The target was a deoxynucleoside kinase domain-containing protein from Entamoeba.

Target sequence: MVHHIFISGSVGVGKSTIMEKLVSLLSNEFRVYQMKEYIDIDINGRSRLKEAQEGIISKYTFHKYIIYWYKQQAKSSDFTSADIVLWERHPIEAHDIFCSGTEGISEMEKEDLNNEIINFCKEYSIPLAHKGYCEVKMLDTANQAVNTLVETIYTDVISKIKMDEHQFNFTFFLYCSDIEVQYKRITVRGRNSEIQFYMNRENLYCINKIYFDYFIEVMN

Starting nanobody, numbered sequentially along the chain: QLQLVESGGGLVQPGGSLRLSCEASGFRFRRSLMAWYRQAPGKQRELVAFIAADDDTEYADSVKGRFTISRDNAKNTVYLQMNSLRPEDTAIYYCAKIDAALWDVLEYYWGKGTPVTVSS

Predicted complex (target, then binder):
Amino acid sequence: MVHHIFISGSVGVGKSTIMEKLVSLLSNEFRVYQMKEYIDIDINGRSRLKEAQEGIISKYTFHKYIIYWYKQQAKSSDFTSADIVLWERHPIEAHDIFCSGTEGISEMEKEDLNNEIINFCKEYSIPLAHKGYCEVKMLDTANQAVNTLVETIYTDVISKIKMDEHQFNFTFFLYCSDIEVQYKRITVRGRNSEIQFYMNRENLYCINKIYFDYFIEVMN
Amino acid sequence: QLQLVESGGGLVQPGGSLRLSCEASGFRFRRSLMAWYRQAPGKQRELVAFIAADDDTEYADSVKGRFTISRDNAKNTVYLQMNSLRPEDTAIYYCAKIDAALWDVLEYYWGKGTPVTVSS
Repeated sequence: MVHHIFISGSVGVGKSTIMEKLVSLLSNEFRVYQMKEYIDIDINGRSRLKEAQEGIISKYTFHKYIIYWYKQQAKSSDFTSADIVLWERHPIEAHDIFCSGTEGISEMEKEDLNNEIINFCKEYSIPLAHKGYCEVKMLDTANQAVNTLVETIYTDVISKIKMDEHQFNFTFFLYCSDIEVQYKRITVRGRNSEIQFYMNRENLYCINKIYFDYFIEVMN
Repeated sequence: QLQLVESGGGLVQPGGSLRLSCEASGFRFRRSLMAWYRQAPGKQRELVAFIAADDDTEYADSVKGRFTISRDNAKNTVYLQMNSLRPEDTAIYYCAKIDAALWDVLEYYWGKGTPVTVSS
């Protein structure tokens, strides 16, 4: 049985560090596949984002490209033989967070993207967030040591795997209740454009609120 | 296609009230992240009030307790009720729609603004 674990959250909440340590811990006992976002696996990923920002490719085409790279990774024997697949964000978030309500993607294109993601998840038995098998836990990263957060996630994952006969969607939504701590993380790891953009804390608050509202809705 | 049309601005005396409206079209209004911003002469555009998809609201400290943001999904309209107006509230008020269309990159869509002048 393959278990899927999703680590989601806004920019600068500490996802990458937590995922790196969690992979290390889980790999002691399990075959772990770390599902990578397009920007970490395709050398052209940052060029594609820039092309979409500049209107050279449509937002629809950009999201199709993201889905393409998830599909390519899912074809590997390492993915199909894993005990645990660890994801940065659920694939459906591309539709639910980044397309819904968005200018420049038609309703027909949004429905096509939604259907393609759903069909991908069905083909590879990836749990979908919306239908009774989603468990979302919220973790504040502002004032806790990274190792404490990682141990909390690890303990909960191990407990769920040992007790469940069903595949569950283990979603950990990371948020940072201290916006200045969050911005500091962006200055350490972010590109200059991200650092400049989120220097206006309103932008950071807005993206945080979009994520937060989405996961509150999913939990209910 | 996307349009944000503000109205309700004008001249008002200190202590008075105004209600701004922003009619939206060309997008799915109900779940949109909407805001009011303002820009006084010689100053940067600043947040006034914010209303999220779940109708949760946020206010700048300078207007808290005096201004109220609300939405009417049936009319595709965002409102800003401004009470106890002060001369420092004088600005052009802008309606905004905020999208996260390209991953974590926000896009702002602005109305043309409605001027508010508070003076005796």

All structures and binding outcomes were predicted from computer models, not measured.

## Variant 1: F27R, L33A, Y109K

Binder L33 in CDR1 rested on target C206 and I210, while Y109 met target E103 and F27 grazed it. The predicted affinity conferred by F27R, L33A and Y109K fell far below that of the starting design. No reliable complex emerged, so lost hydrophobic packing was only a possible cause.

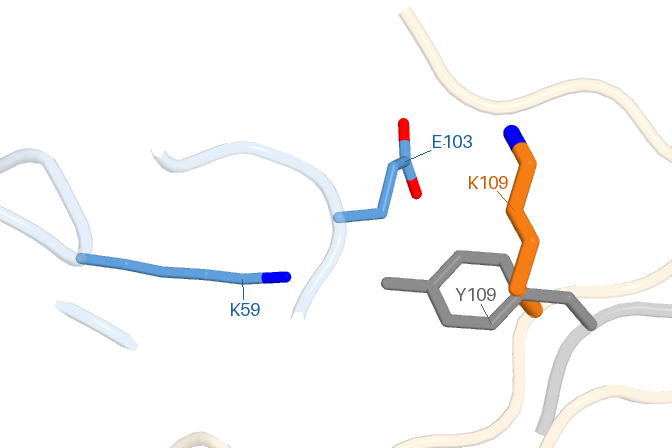
Y109K is shown with the old side chain in gray, the new one in orange, and target K59 and E103 in blue. The close-ups each come from a single predicted structure, whose polar contacts are dashed; the text goes by what most predictions agree on, which may be fewer bonds.

## Variant 2: D104Y, E107W

In CDR3, binder D104 formed a salt bridge with target R89 and hydrogen bonds with Y198 and Y211, while binder E107 paired with target K59. With D104Y and E107W, the nanobody was expected to bind much less strongly. Its placement was uncertain, but neither aromatic replacement could have kept a salt bridge.

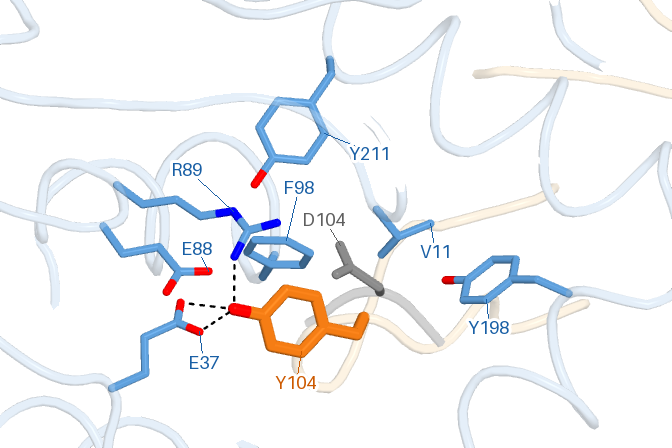
D104Y is shown with target R89, Y198 and Y211.

## Variant 3: L33Q, A53G, L106W

Binder L106 nestled against target F197, N203 and I207, L33 lay on target C206 and I210, and A53 brushed target D213. The model estimated that L33Q, A53G and L106W sharply diminished binding. It found no dependable pose, perhaps because glutamine was too polar or tryptophan too bulky for these leucine sites.

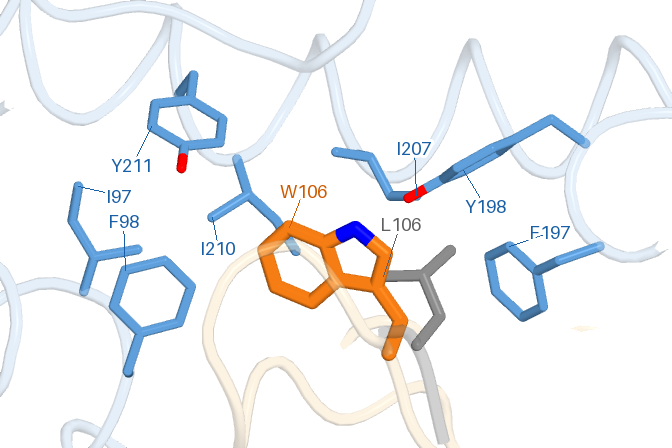
L106W is shown with target F197, I207 and I210.

## Variant 4: A100M, E107M

Binder A100 touched target F98 and I210, and binder E107 bridged to target K59. The nanobody with A100M and E107M was a weaker predicted hit than the starting design. It could not be placed reliably, though as in variant 2, losing the charge opposite K59 may have contributed.

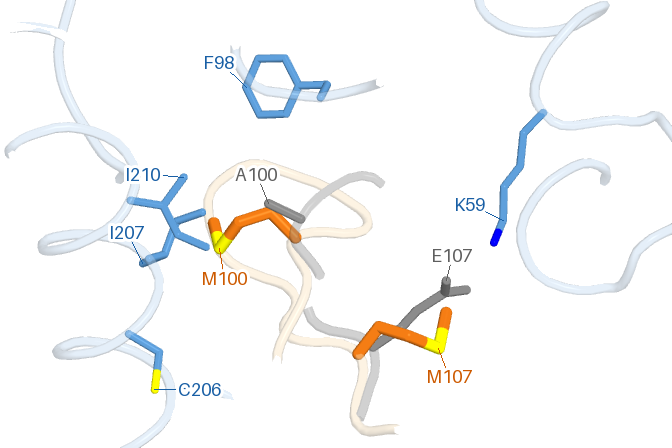
A100M and E107M are overlaid on the earlier pose beside target K59, F98 and I210.

## Variant 5: K97T, L106T

Binder K97 hydrogen-bonded to the backbone of target G101, and L106 occupied the target patch around F197 and I207. The K97T, L106T variant was predicted to bind far worse. No trustworthy structure resulted, but threonine may have been too short for either role.

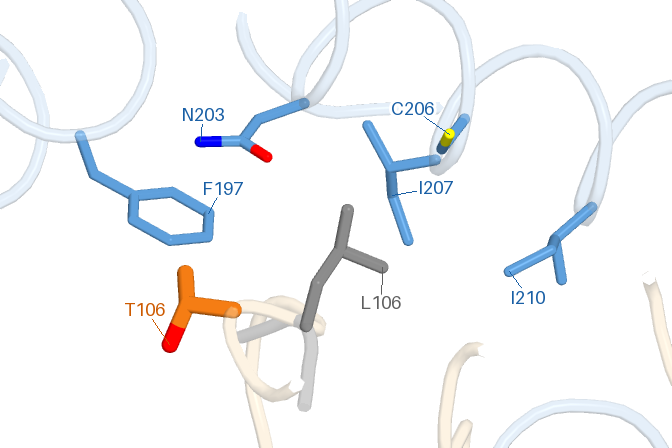
L106T is overlaid on the earlier pose beside target F197, N203 and I207.

## Variant 6: A52L, A53R, D54T

In CDR2, binder A52 touched target K209, while A53 and the acidic D54 lay near target D213. The A52L, A53R, D54T variant was expected to show stronger binding, and it became the working design.

L52 now leaned on target D213, R53 reached target S100, and T54 grazed target E217. Elsewhere, binder R31 lost its salt bridge to E217 and binder Y37 left target E202. Relieving the repulsion between D54 and D213 plausibly helped, although binder D56 now approached D213 and no mutation was tested alone.

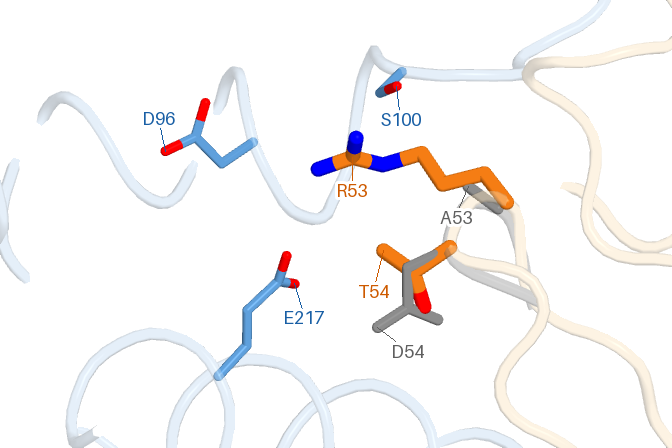
A53R and D54T are shown with the earlier binder overlaid, beside target D96, S100 and E217.

## Variant 7: R31K, K97R, Y108D

Binder Y108 lay against target F197 and hydrogen-bonded to N203. Binder K97 bonded to the backbone of target G101, and R31 skimmed target S100 and G101. The computed affinity with R31K, K97R and Y108D trailed the working design's by a wide margin. The pose was unresolved, leaving the exchange of an aromatic ring for a short acid as one possible cause.

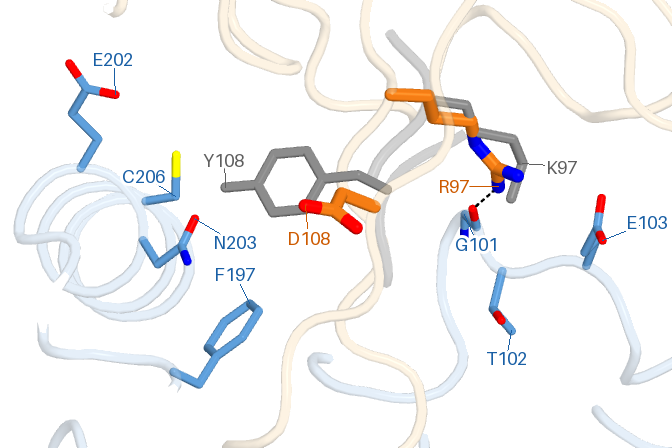
K97R and Y108D are shown with target G101, F197 and N203.

## Variant 8: A100I, V105L

Binder A100 contacted target F98, and V105 contacted target F197. Given A100I and V105L, the nanobody was predicted to bind about as strongly, and the mutations were not kept. I100 additionally reached target I97, I207 and I210, and L105 reached target E194. Binder A101, however, lost its contacts with target K59 and H63, which may have offset the extra packing.

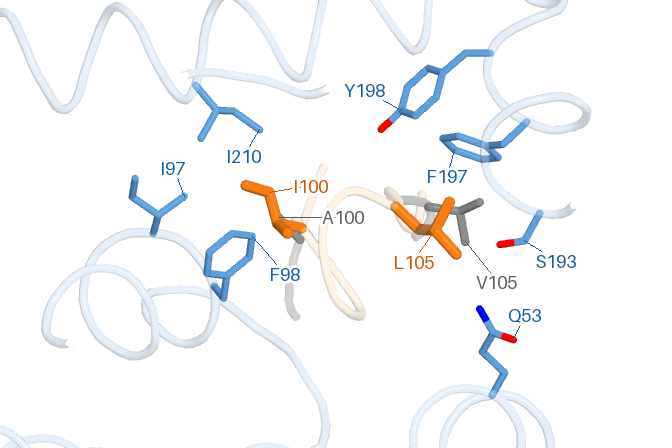
A100I and V105L are shown with target I97, F98, F197 and I210.

## Variant 9: E58D, K97Y

Binder E58 hydrogen-bonded to target Y205 and paired with K209, while binder K97 held the backbone of target G101. By the model's estimate, E58D and K97Y left binding essentially unchanged, so the working design stood. D58 kept both polar interactions, and Y97 kept the G101 bond while also engaging target E103. Both replacements apparently did much the same job as the originals.

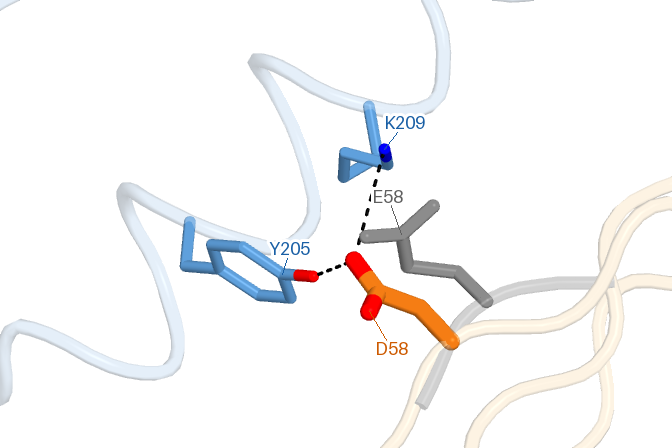
E58D is shown with target Y205 and K209.

## Variant 10: W103G, V105R

Binder W103 filled a target pocket lined by I39, F62, H63, I66, R89, A94 and F98, and V105 touched target F197. The nanobody with W103G and V105R was a stronger predicted hit and became the working design.

G103 made little contact, whereas R105 stayed on F197, hydrogen-bonded to target S193 and formed a salt bridge with E194. Binder A100 gained target I97 and I210, and the backbone of binder L102 bonded to target Q53. Glycine may have let the loop settle differently, but the contacts did not fully explain why the tryptophan was dispensable.

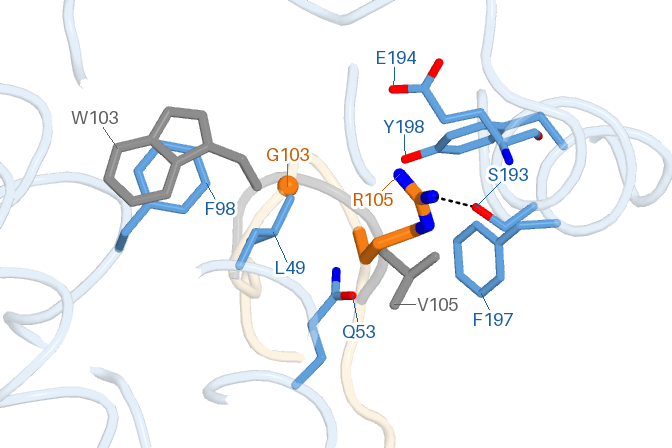
W103G and V105R are shown with target F98, S193, E194 and F197.

## Variant 11: A100I, D104P

Binder A100 sat against target I97, F98 and I210, and D104 still engaged target R89, Y198 and Y211. The A100I, D104P variant bound far worse in the model. I100 added target I207, while P104 touched target V11 and kept the backbone bond to Y198 but lost R89 and Y211. Since A100I had been tolerated in variant 8, proline was the likelier cause.

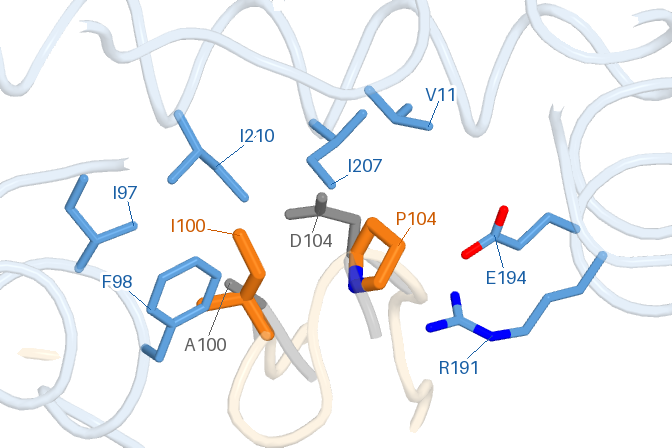
A100I and D104P are shown with target V11, F98, I207 and I210.

## Variant 12: R28P, R105L

Binder R28 formed a salt bridge with target E107, and R105 formed one with target E194. The R28P, R105L variant was predicted to show stronger binding and became the working design.

P28 made only glancing contact, and L105 spread over target S193, E194 and F197. Binder E58 and Y108 gained packing against target Y205 and N203, respectively. Nonpolar contact seemed sufficient at 105, and proline may have stiffened CDR1, but their contributions could not be separated.

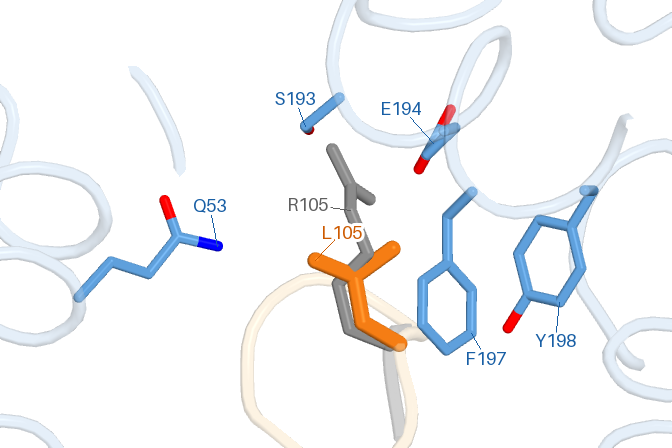
R105L is shown with target S193, E194 and F197.

## Variant 13: L102F, D104R

Binder L102 touched target A52 and F62, and D104 paired with target R89 despite lying near the acidic E194. With L102F and D104R, the nanobody was expected to bind much less strongly. F102 made broader contact but lost the backbone bond to target Q53. R104 paired with E194 yet approached target R89 and R191, whose repulsion probably outweighed that gain.

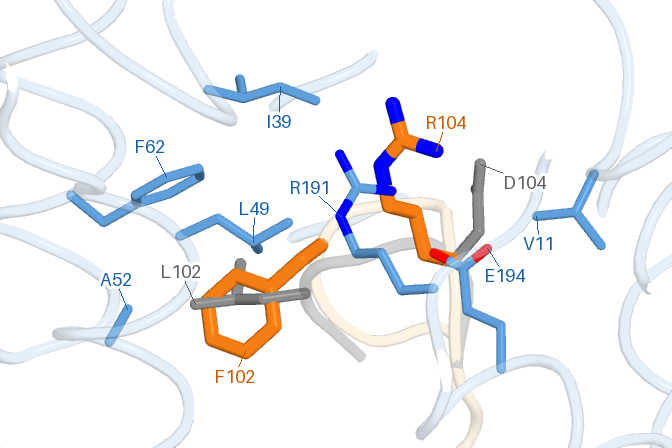
D104R and L102F are shown with target A52, F62, R191 and E194.

## Variant 14: G103K, L106E

Binder G103 scarcely met the target, while L106 lay on target F197, N203 and I207. The model estimated that G103K and L106E greatly reduced binding. K103 paired with target E37 but came close to R89, and E106 hydrogen-bonded to target Y198 but left I207. Partly burying these charges may have cost more than the new bonds returned.

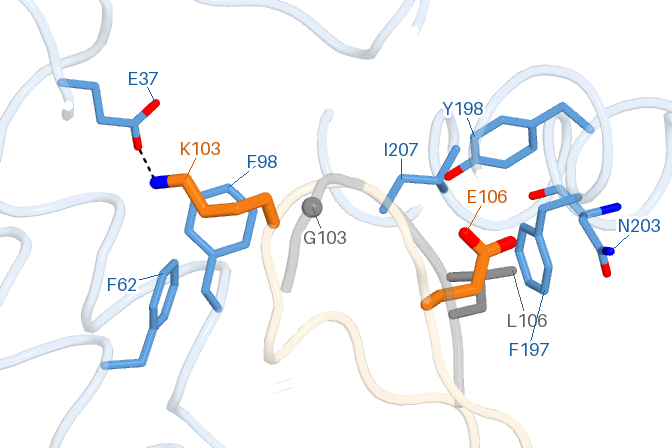
L106E and G103K are shown with target E37, F197, Y198 and I207.

## Variant 15: R31H, E58D, L106Q

Binder R31 and E58 formed salt bridges with target E107 and K209, respectively, and L106 held its patch by target F197. The nanobody with R31H, E58D and L106Q was a far weaker predicted hit. Both bridges disappeared, although Q106 kept the leucine's neighbours and added hydrogen bonds. The lost charge pairs, a polar group on a largely hydrophobic patch, or both could have been responsible.

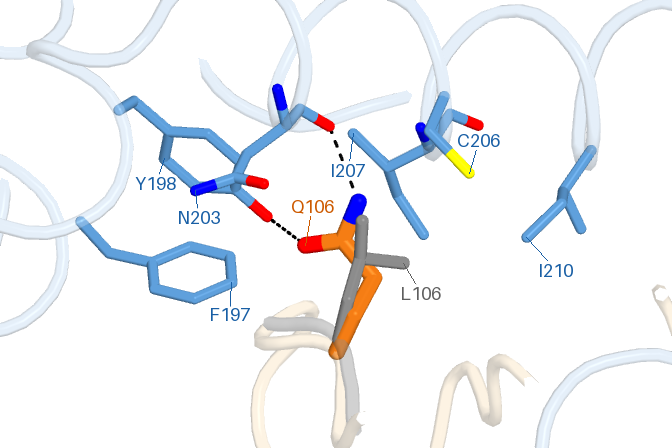
L106Q is shown with target F197, Y198, N203 and I207.

## Variant 16: L52K, E58Q, L106W

Binder L52 rested on target K209 and D213, E58 engaged target Y205 and K209, and L106 met target F197, N203 and I207. The L52K, E58Q, L106W variant was computed to bind far worse. No credible pose was found. Adding positive charge near K209 while removing its partner probably hurt, and tryptophan may again have been too large.

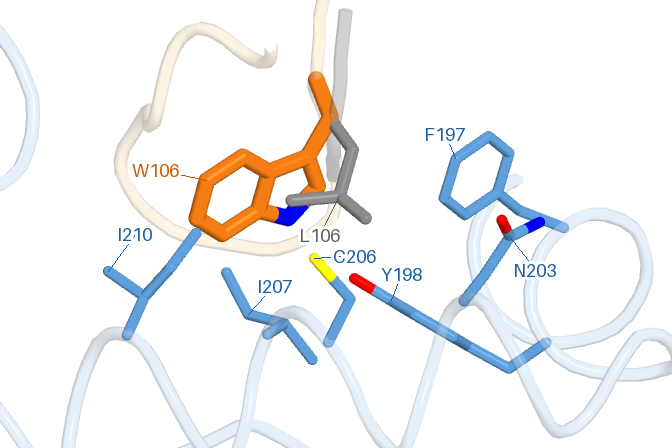
L106W is overlaid on the earlier pose beside target F197, N203 and I207.

## Variant 17: A101G, D104P

Binder A101 only brushed target F98, whereas D104 bonded to target R89, Y198 and Y211. The A101G, D104P variant was expected to show much weaker binding than the working design. G101 remained marginal, and P104 again kept Y198 but lost R89 and Y211. Together with variant 11, this pointed to D104P, through lost polar bonds or a constrained backbone.

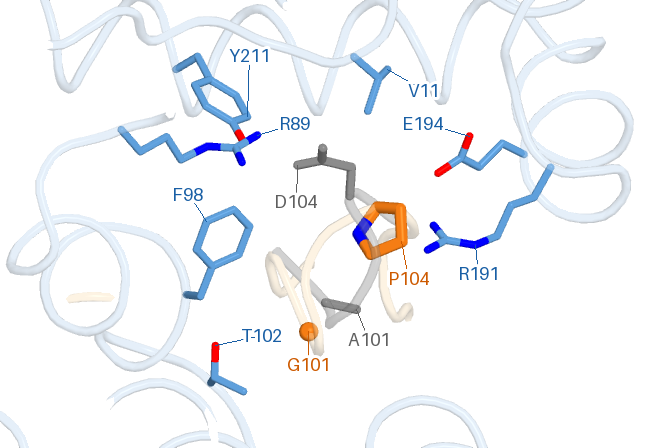
D104P and A101G are shown with target R89, F98, E194 and Y211.

## The final design and what the predictions favored

Variant 12 was the best design overall, carrying R28P, A52L, A53R, D54T, W103G and V105L. It was predicted to bind far better than the start, with a confidently modelled interface.

Final sequence: QLQLVESGGGLVQPGGSLRLSCEASGFPFRRSLMAWYRQAPGKQRELVAFILRTDDTEYADSVKGRFTISRDNAKNTVYLQMNSLRPEDTAIYYCAKIDAALGDLLEYYWGKGTPVTVSS

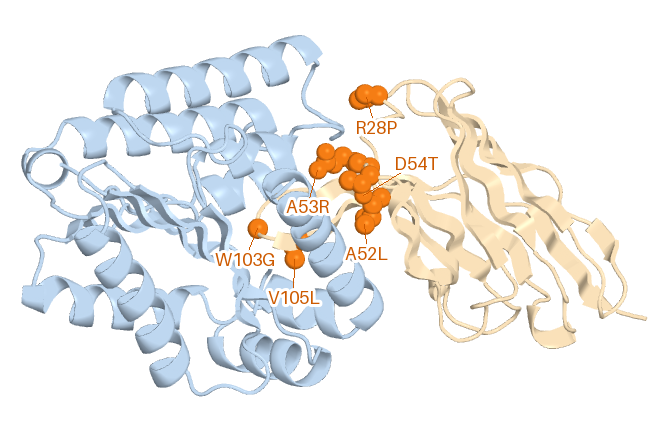
The final complex is shown with the target in pale blue, the binder in pale orange and the mutated side chains as orange spheres.

The predictions most consistently favored two CDR3 residues: aspartate at 104, facing target R89 and Y211, and leucine at 106, against target F197 and I207. Every variant replacing either fared far worse, although each also carried other mutations. Around them, the preferred loop had glycine at 103, leucine at 105 on target F197, a nonpolar residue at 100 on target F98, and glutamate at 107 opposite target K59.

In CDR2, the favored combination placed uncharged L52 and T54 against target D213, R53 opposite target E217, and an acid at 58 beside target Y205 and K209. Binder R31 paired with target E107, and position 97 accepted lysine or tyrosine, both of which reached the backbone of target G101.

The predictions argued against proline, tyrosine or arginine at 104 and against polar or oversized residues at 106. They also suggested avoiding positive charge near target R89 or K209, and extra contacts alone were a poor guide to predicted binding.